Interviewer: The target is the short-chain dehydrogenase/reductase-like protein SDR from Dothideomycetes.

Target sequence: MSPRTIVVFGSGPGIGNHVAAAFASHGFEHVILLARNAERLKSSDAGFVTSASPKAKVTTLRLDLADTASIPGVLEKIEEIAPEIEVVFFNAAVVQFTEGALSVSVETIETDFKVTNLALYSIAQWAVPRLTTLAAKSPTTKPSLLVTNSHLPWDPVPQLLSLSLVKAAQRNMVTSLSRAYGERGVHFGLITVQGIVSPEAKVVNPKNIAEKAWNFFEEGKNLEIVIKEE

Starting minibinder: SEERDDLRFLEMALKGKAAELSEKRDFIDGEGAKNMENSLKAIRALLERNKERLGDKYPEYAKIYEELAREYEELKRQ

Computed backbone of the complex, before any changes:
Amino acid sequence: MSPRTIVVFGSGPGIGNHVAAAFASHGFEHVILLARNAERLKSSDAGFVTSASPKAKVTTLRLDLADTASIPGVLEKIEEIAPEIEVVFFNAAVVQFTEGALSVSVETIETDFKVTNLALYSIAQWAVPRLTTLAAKSPTTKPSLLVTNSHLPWDPVPQLLSLSLVKAAQRNMVTSLSRAYGERGVHFGLITVQGIVSPEAKVVNPKNIAEKAWNFFEEGKNLEIVIKEE
Amino acid sequence: SEERDDLRFLEMALKGKAAELSEKRDFIDGEGAKNMENSLKAIRALLERNKERLGDKYPEYAKIYEELAREYEELKRQ
């Protein structure tokens, strides 16, 4: 029997590692972590998950999501490592404040679009056929493409114009994929974090977000969960 | 209004960057450092632009900014 496998695009000390650890602790025996910092990946990212679930196998792969051309080759490596993948979790964004709405460079917008939108699209082209095949083959699995988002699509912040644009496009893409392929047994979901993520926050903290992401995955019914302070 | 938007953003930005710096305390790469520096410059500029509007609250926000900037400089030296 194949292990339950989650692939996390955008690991790190915030949401990414906590989601990986939450899935591992709930029986995902194989966790694949991707981020652009290879040293952090192999040390603190992998260690965080292993500490939470010592029995889980943790695999790390370096990937810079802004390097669009490199994505297909890394996806091939994932296939070699784990022929059967149940959950693809996409948690990638760059948060850069500017003095005003038009202070951001065109180059920054281009890079942000590559990281948040082009990368997600490339991953979806690869993932969706595999997830639909798994859904048809193994009815006890919950094949899913889950994407973190924010409130910026409907409540943009001028000093975060680039991030607001790319999160709006990302929300539209996930919604479109859900409409096109959702009837084939694959759960497409938006995990929308409304507010500042902080370990000290009452609700919008990495541990609580990860717990809610697990529950959202396990229910597997809705397009979106919104996580916000009361 | 521009004033209300700037004040909401200043609170959010200071809190968010403090949380981000705390998360990256052990690991900050070149892209992360550039991002933090640019964000701190933007926050500084907005503080100064709103100094008169902030009035008696300006010293409070400026103190939070200076602590954050100092914390970042310490991390950068590591």
């Amino acid at each position: 029997m194949s292990p339950r496998t989650i692939v996390v695009f955008g690991s790190g000390p915030g949401i990414g590692n906590h989601v990986a650890a939450a899935f591992a602790s709930h029986g995902f025996e194989h966790v694949i972590l991707l981020a652009r910092n290879a040293e952090r990946l192999k040390s603190s990212d992998a260690g965080f998950v292993t500490s939470a679930s010592p029995k889980a196998k943790v695999t790390t792969l370096r990937l810079d999501l802004a390097d669009t051309a490199s994505i297909p080759g890394v996806l091939e490596k994932i296939e070699e490592i784990a022929p059967e993948i149940e959950v693809v979790f996409f948690n990638a964004a760059v948060v850069q404040f500017t003095e005003g709405a038009l202070s951001v460079s065109v180059e920054t917008i281009e890079t942000d679009f590559k990281v948040t939108n082009l990368a997600l699209y490339s991953i979806a082209q690869w993932a969706v056929p595999r997830l639909t095949t798994l859904a048809a083959k193994s009815p006890t699995t919950k094949p899913s493409l889950l994407v973190t988002n924010s409130h910026l699509p409907w409540d943009p912040v001028p000093q975060l114009l680039s991030l607001s644009l790319v999160k709006a496009a990302q929300r539209n893409m996930v919604t479109s994929l859900s409409r096109a392929y959702g009837e084939r047994g694959v759960h497409f979901g938006l995990i929308t974090v409304q507010g500042i993520v902080s370990p000290e926050a009452k609700v919008v903290n990495p541990k609580n977000i990860a717990e809610k992401a697990w529950n959202f995955f396990e229910e597997g019914k809705n397009l979106e969960i919104v996580i916000k302070e009361e | 209004s521009e004033e209300r938007d700037d004040l909401r953003f200043l609170e959010m930005a200071l809190k968010g960057k403090a949380a981000e710096l705390s998360e990256k305390r052990d690991f900050i790469d070149g892209e992360g450092a550039k991002n933090m520096e640019n964000s701190l410059k933007a926050i500084r500029a907005l503080l100064e632009r709103n100094k008169e509007r902030l009035g008696d609250k300006y010293p409070e926000y400026a103190k939070i900014y200076e602590e954050l900037a100092r914390e970042y400089e310490e991390l950068k030296r590591q």

Designer: All structures and binding effects here are computed predictions, not measurements.

Interviewer: What happens with p.Ala13Gly and p.Arg49Phe in the binder?

Designer: The variant is far less likely to bind, by the model, and is dropped. Ala13, in the first helix, rests against target Phe97, while Arg49, in the second, grazes target Glu99. Afterwards the binder cannot be placed reliably. Glycine may weaken the helix, and phenylalanine cannot pair with an acid, but their effects are inseparable here.

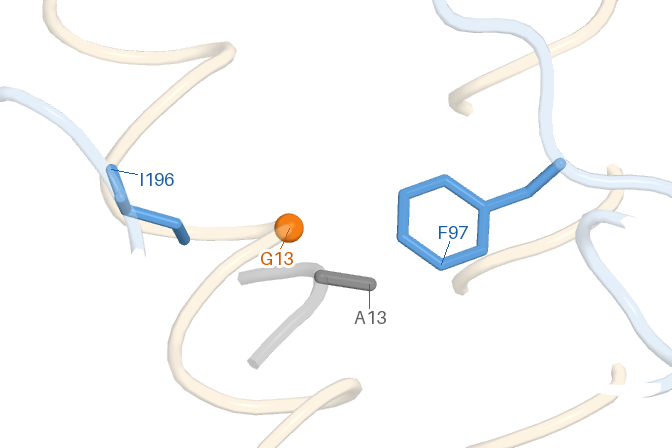
p.Ala13Gly beside target Phe97 and Ile196, with the old side chain gray, the new orange and target residues blue. The close-ups each come from a single predicted structure, whose polar contacts are dashed; the description keeps to bonds found in a majority of the models.

Interviewer: And p.Gly16Ile?

Designer: Computed binding goes up, making this the incumbent. Gly16, in the first helix, hardly reaches target Ile196, whereas isoleucine nestles against target Val95 and Phe97. It probably fills a vacant hydrophobic space.

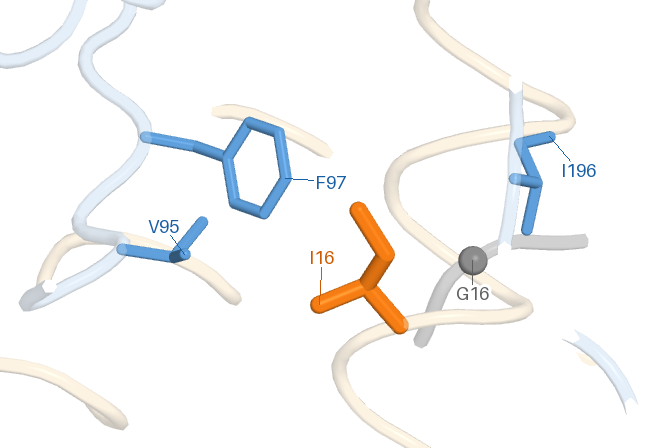
p.Gly16Ile with target Val95, Phe97 and Ile196.

Interviewer: What about p.Ser39Asn, in the second helix?

Designer: It is predicted to bind more weakly, so serine stays. Serine hydrogen-bonds to the backbone of target Phe97. Asparagine keeps that bond and adds bonds to target Gln96 and the Val95 backbone. However, binder Lys17 loses its bond to Val95, and binder Asn38 its bond to Gln96. In this setting, the rearrangement may cost more than it brings.

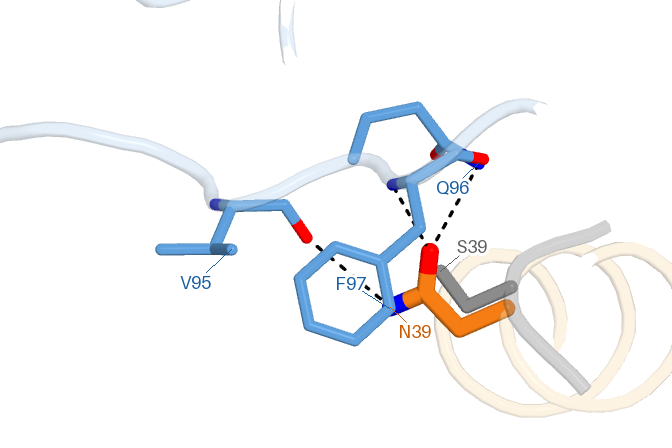
p.Ser39Asn with target Val95, Gln96 and Phe97.

Interviewer: How does p.Asp26Ala fare?

Designer: Computed binding goes down, and the incumbent stands. Asp26, in the loop between the helices, makes a backbone hydrogen bond to target Arg36, while alanine makes no lasting contact. Since that bond involves backbone, the aspartate may help indirectly, by shaping the loop.

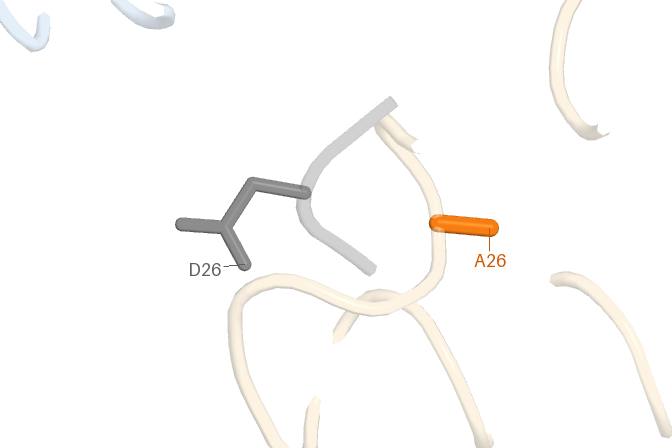
p.Asp26Ala, with the old binder overlaid on the new pose and no target residue near enough to draw.

Interviewer: What does p.Leu46Val do?

Designer: The model makes it more likely to bind, and it is kept. This second-helix position goes from brushing target Gln159 to brushing target Glu99, which explains little. Elsewhere, binder Arg8 gains a salt bridge with target Asp155, and binder Met12 replaces binder Phe9 against target Val157. The smaller side chain may let the helices settle differently.

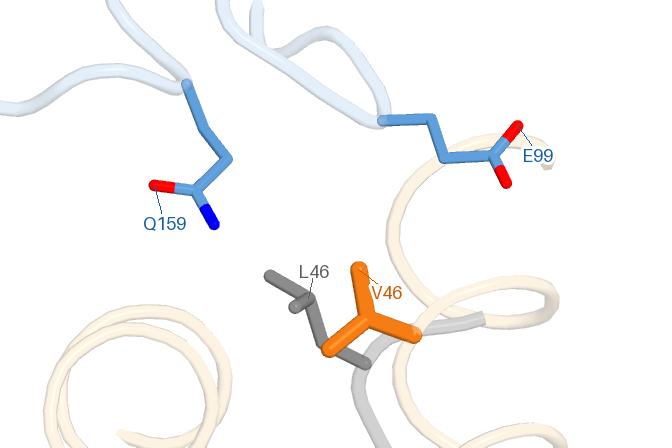
p.Leu46Val with target Glu99 and Gln159.

Interviewer: Suppose p.Glu23Leu, p.Ser39Asn and p.Ala42Val come together?

Designer: That combination is predicted to bind more tightly and becomes the incumbent. In the first helix, Glu23 lies against target Pro13, while leucine meets target Pro199, a suitably nonpolar partner. Asn39 bonds to the backbone of target Val95 and Phe97. Val42, in the second helix, keeps alanine's contacts with target Phe97, Thr98 and Glu99, with more bulk. No single replacement can take the credit, and Asn39, unfavorable earlier, may be either helping or merely tolerated.

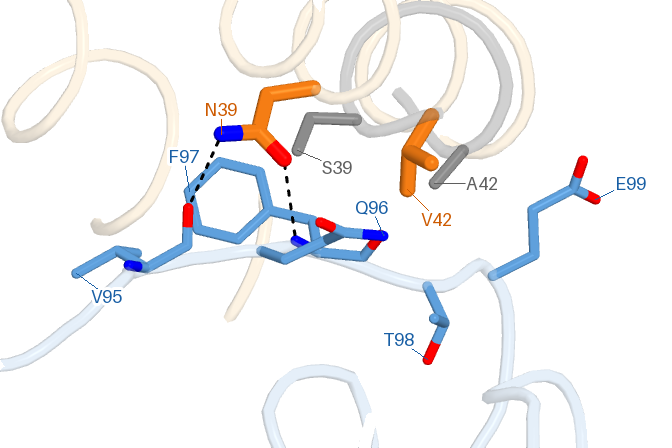
p.Ala42Val and p.Ser39Asn with target Val95, Gln96, Phe97, Thr98 and Glu99.

Interviewer: And p.Ile16Met with p.Ser22Leu?

Designer: Computed binding rises, and both are carried forward. Ile16 by now touches target Phe97 and Ile196, and methionine retains the Phe97 contact. Further along the first helix, Ser22 only skims target Pro199 and Glu200, whereas leucine sits against both. Covering the proline ring is a plausible benefit, though the trial does not separate the replacements.

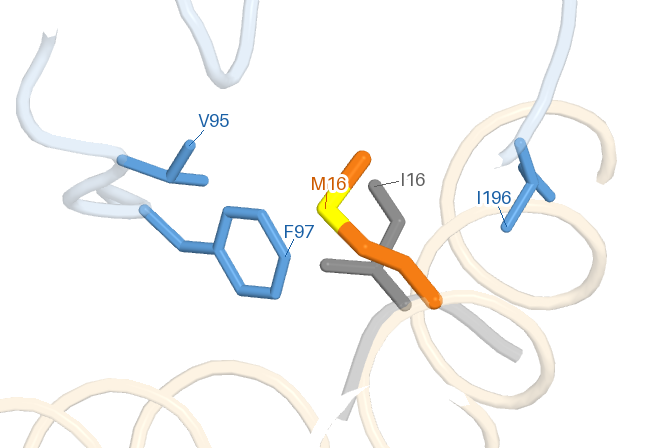
p.Ile16Met with target Val95, Phe97 and Ile196.

Interviewer: What follows from p.Ala13Ile and p.Glu31Leu?

Designer: Predicted binding is much weaker, so neither is kept. Position 13 still touches target Phe97, and position 31, in the second helix, still touches target Arg36. But the binder shifts: its Met16 and Lys17 leave Phe97, and its Lys15 leaves target Ile196. Isoleucine may be too bulky there, or losing the negative charge beside Arg36 may matter.

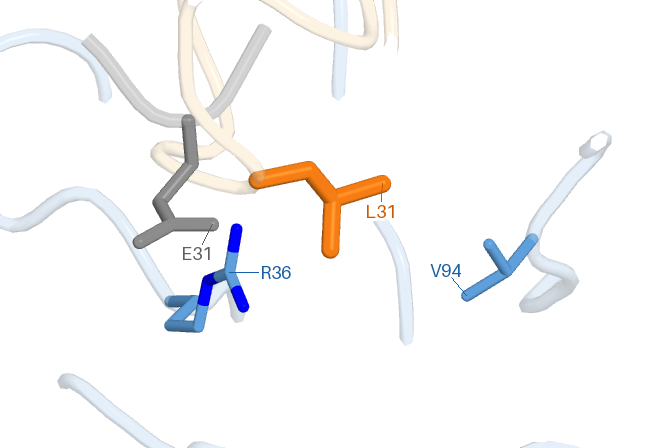
p.Glu31Leu with target Arg36 and Val94.

Interviewer: How about p.Lys17Met, in the first helix?

Designer: Computed binding is essentially unchanged, and the incumbent stays. Methionine leans on target Phe97 as lysine does, suggesting that the charge is dispensable.

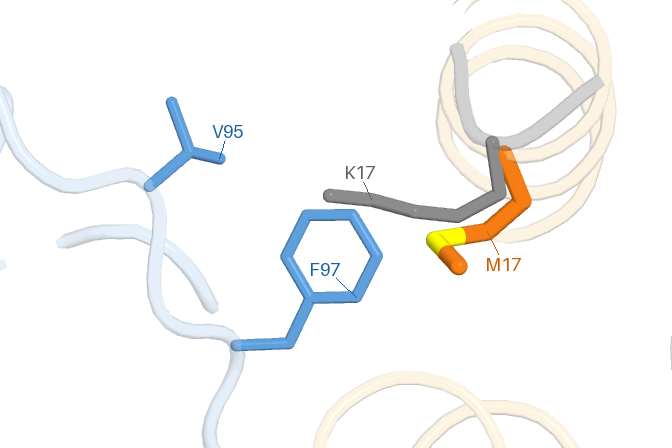
p.Lys17Met with target Val95 and Phe97.

Interviewer: And p.Lys17Ser?

Designer: It is about as likely to bind, by the model, so lysine remains. Serine scarcely reaches target Phe97. As in the methionine variant, binder Met16 picks up target Val95 and Ile196, while binder Met12 leaves Phe97. Side-chain length at position 17 apparently matters little too.

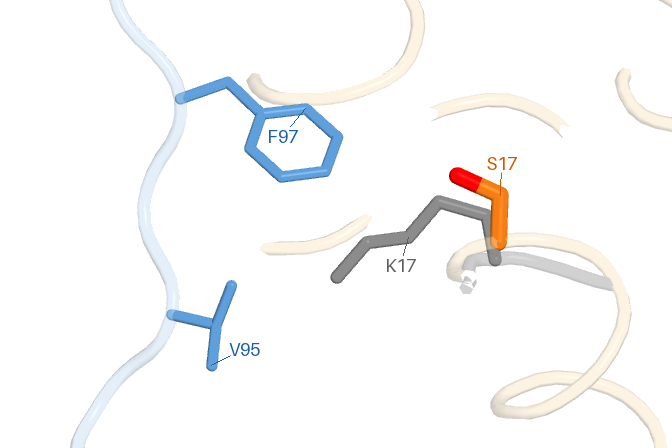
p.Lys17Ser with target Val95 and Phe97.

Interviewer: What does p.Asp29Asn do in the loop?

Designer: The variant is predicted to bind more weakly and is set aside. Asp29 forms a salt bridge with target Arg36 and a hydrogen bond with target Asn37. Asparagine loses both, only grazing Asn37, and binder Phe27 slips off target Asn37 and Glu39. Since the two side chains have similar shapes, the charge probably anchors this loop.

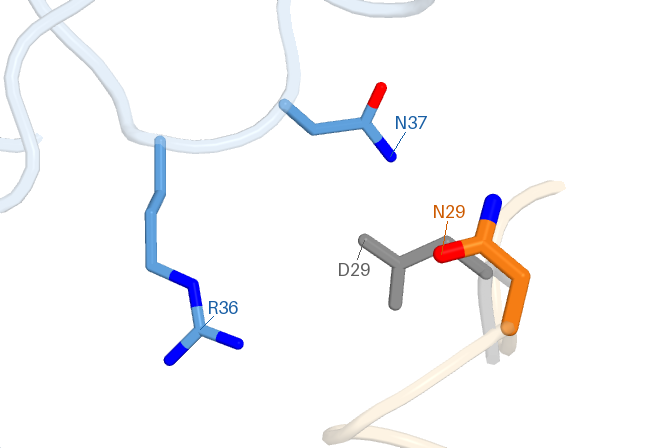
p.Asp29Asn with target Arg36 and Asn37.

Interviewer: And p.Leu22Glu together with p.Asp29Asn?

Designer: Computed binding falls, leaving the incumbent in place. Asn29 again loses the bridge to target Arg36. Glu22 keeps leucine's contact with target Pro199 but brings a negative charge near target Glu200. Repulsion is plausible, yet p.Asp29Asn alone is already unfavorable, so the glutamate's cost is uncertain.

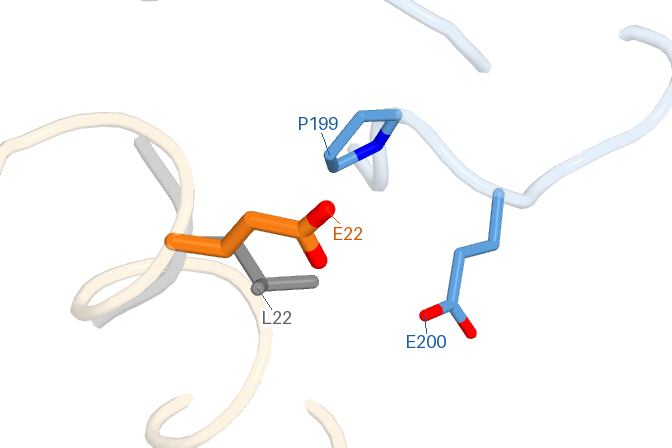
p.Leu22Glu with target Pro199 and Glu200.

Interviewer: What about p.Arg49His?

Designer: By the model, it is less likely to bind, so arginine stays. In the incumbent, Arg49 hydrogen-bonds to the backbone of target Glu99, whereas histidine has no persistent partner on the target. It probably lacks the reach.

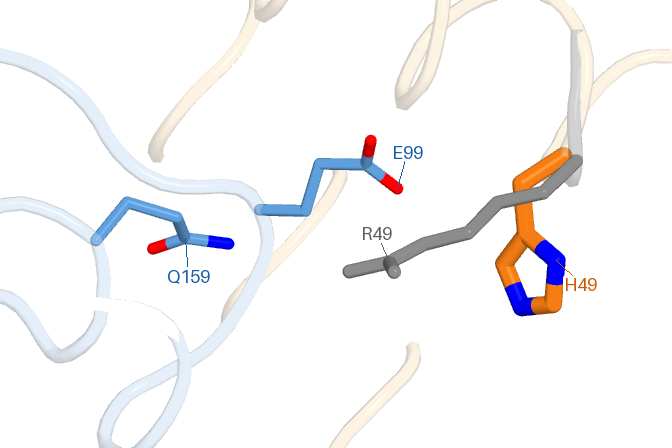
p.Arg49His with target Glu99 and Gln159.

Interviewer: How do p.Arg8Val, p.Asn39Tyr and p.Ile43Val fare together?

Designer: Computed binding drops sharply, and all are discarded. The model finds no dependable placement, so the new contacts are unknown. Valine cannot reproduce the salt bridge from Arg8, in the first helix, to target Asp155. Tyrosine may not fit where Asn39 bonds to the target backbone, and shortening Ile43, in the second helix, may loosen its hold on target Phe97. Any of these could contribute.

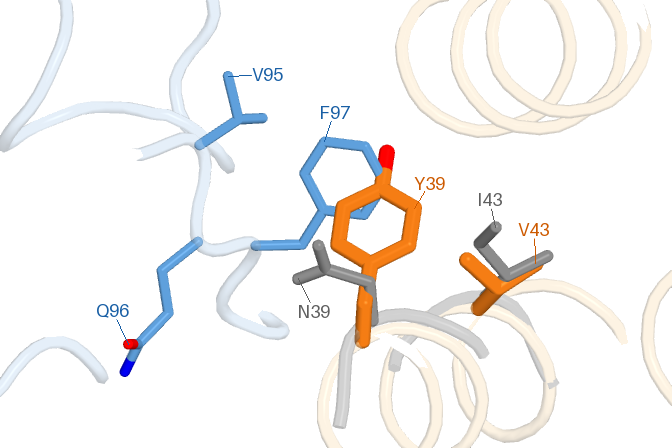
p.Asn39Tyr and p.Ile43Val overlaid on the earlier design's pose, with target Val95, Gln96 and Phe97.

Interviewer: What happens with p.Asp5Asn?

Designer: Predicted binding holds about level, and the replacement is not adopted. Asp5, early in the first helix, rests on target Pro158, while asparagine lightly touches target Pro158 and Gln159. Unlike Asp29, this aspartate has no salt bridge with the target to lose, which may explain the tolerance.

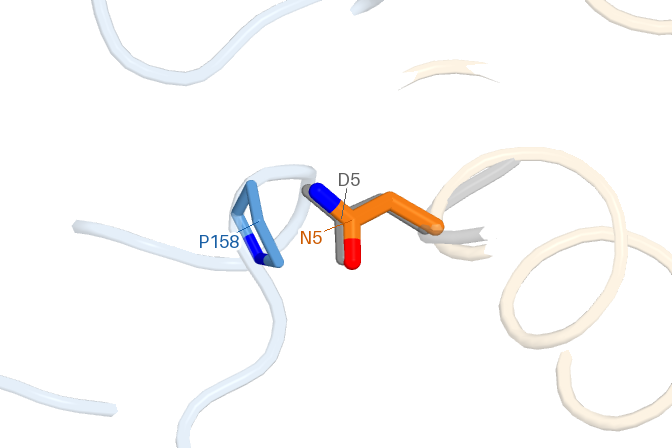
p.Asp5Asn with target Pro158.

Interviewer: And p.Phe27Leu, p.Glu31Ala and p.Arg49Glu?

Designer: This variant is predicted to bind far more weakly and is dropped. The loop's Phe27 lies against target Asn37, Glu39 and Arg40, while leucine merely skims target Arg36 and Arg40. Ala31 loses glutamate's contact with Arg36. Glu49 trades the backbone bond to target Glu99 for a like charge beside that residue. Each looks costly, but their shares are unknown.

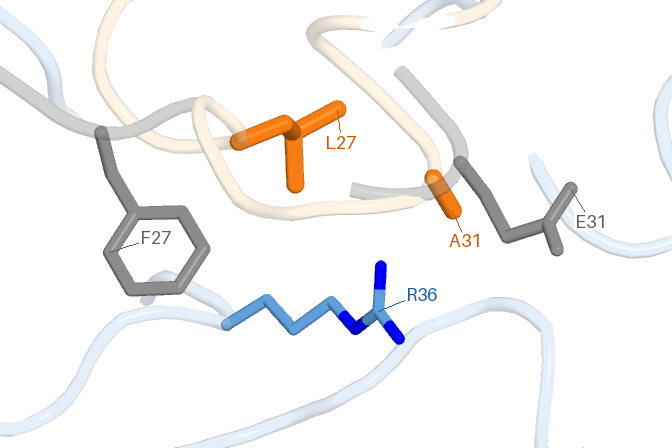
p.Phe27Leu and p.Glu31Ala near target Arg36, with the old binder overlaid on the new pose.

Interviewer: Which design comes out best overall?

Designer: The incumbent carrying Met16, Leu22, Leu23, Asn39, Val42 and Val46. It is predicted to bind far more tightly than the start, with a confidently modelled interface.

Its sequence: SEERDDLRFLEMALKMKAAELLLKRDFIDGEGAKNMENNLKVIRAVLERNKERLGDKYPEYAKIYEELAREYEELKRQ

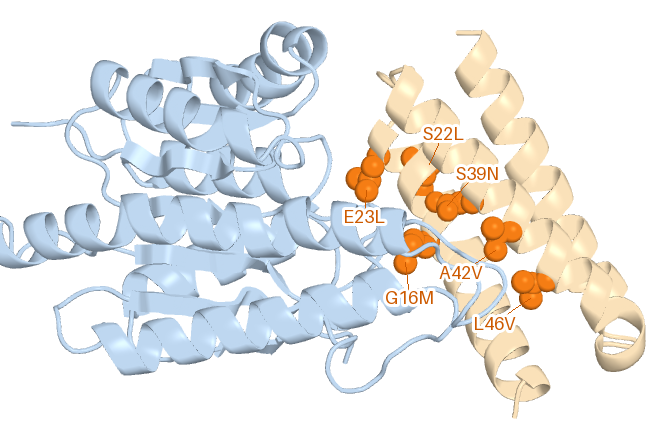
The final complex, with the target pale blue, the binder pale orange and side chains that differ from the start as orange spheres.

Interviewer: What does this target want from a binder?

Designer: The predictions favor a hydrophobic surround for target Phe97, supplied by binder Phe9, Met12, Ala13, Met16, Val42 and Ile43. Position 16 does better with a sizeable nonpolar side chain than with glycine, and position 46 with valine than leucine. Leucines at 22 and 23 cover target Pro199, and Asn39 bonds to the target backbone, though these succeed only in combinations.

Around that core, the model favors a negative Asp29 facing target Arg36, Asp26 in the loop, and a long Arg49 reaching target Glu99. Binder Arg8, paired with target Asp155, also looks worth keeping, as do binder Phe27 and Glu31. Binder positions 5 and 17 tolerate the replacements tried.

The predictions argue against neutralizing Asp29 or shortening Arg49. On evidence from combined replacements only, they also discourage resizing Ala13, putting a bulky ring at binder position 39, and placing acids beside target Glu99 or Glu200.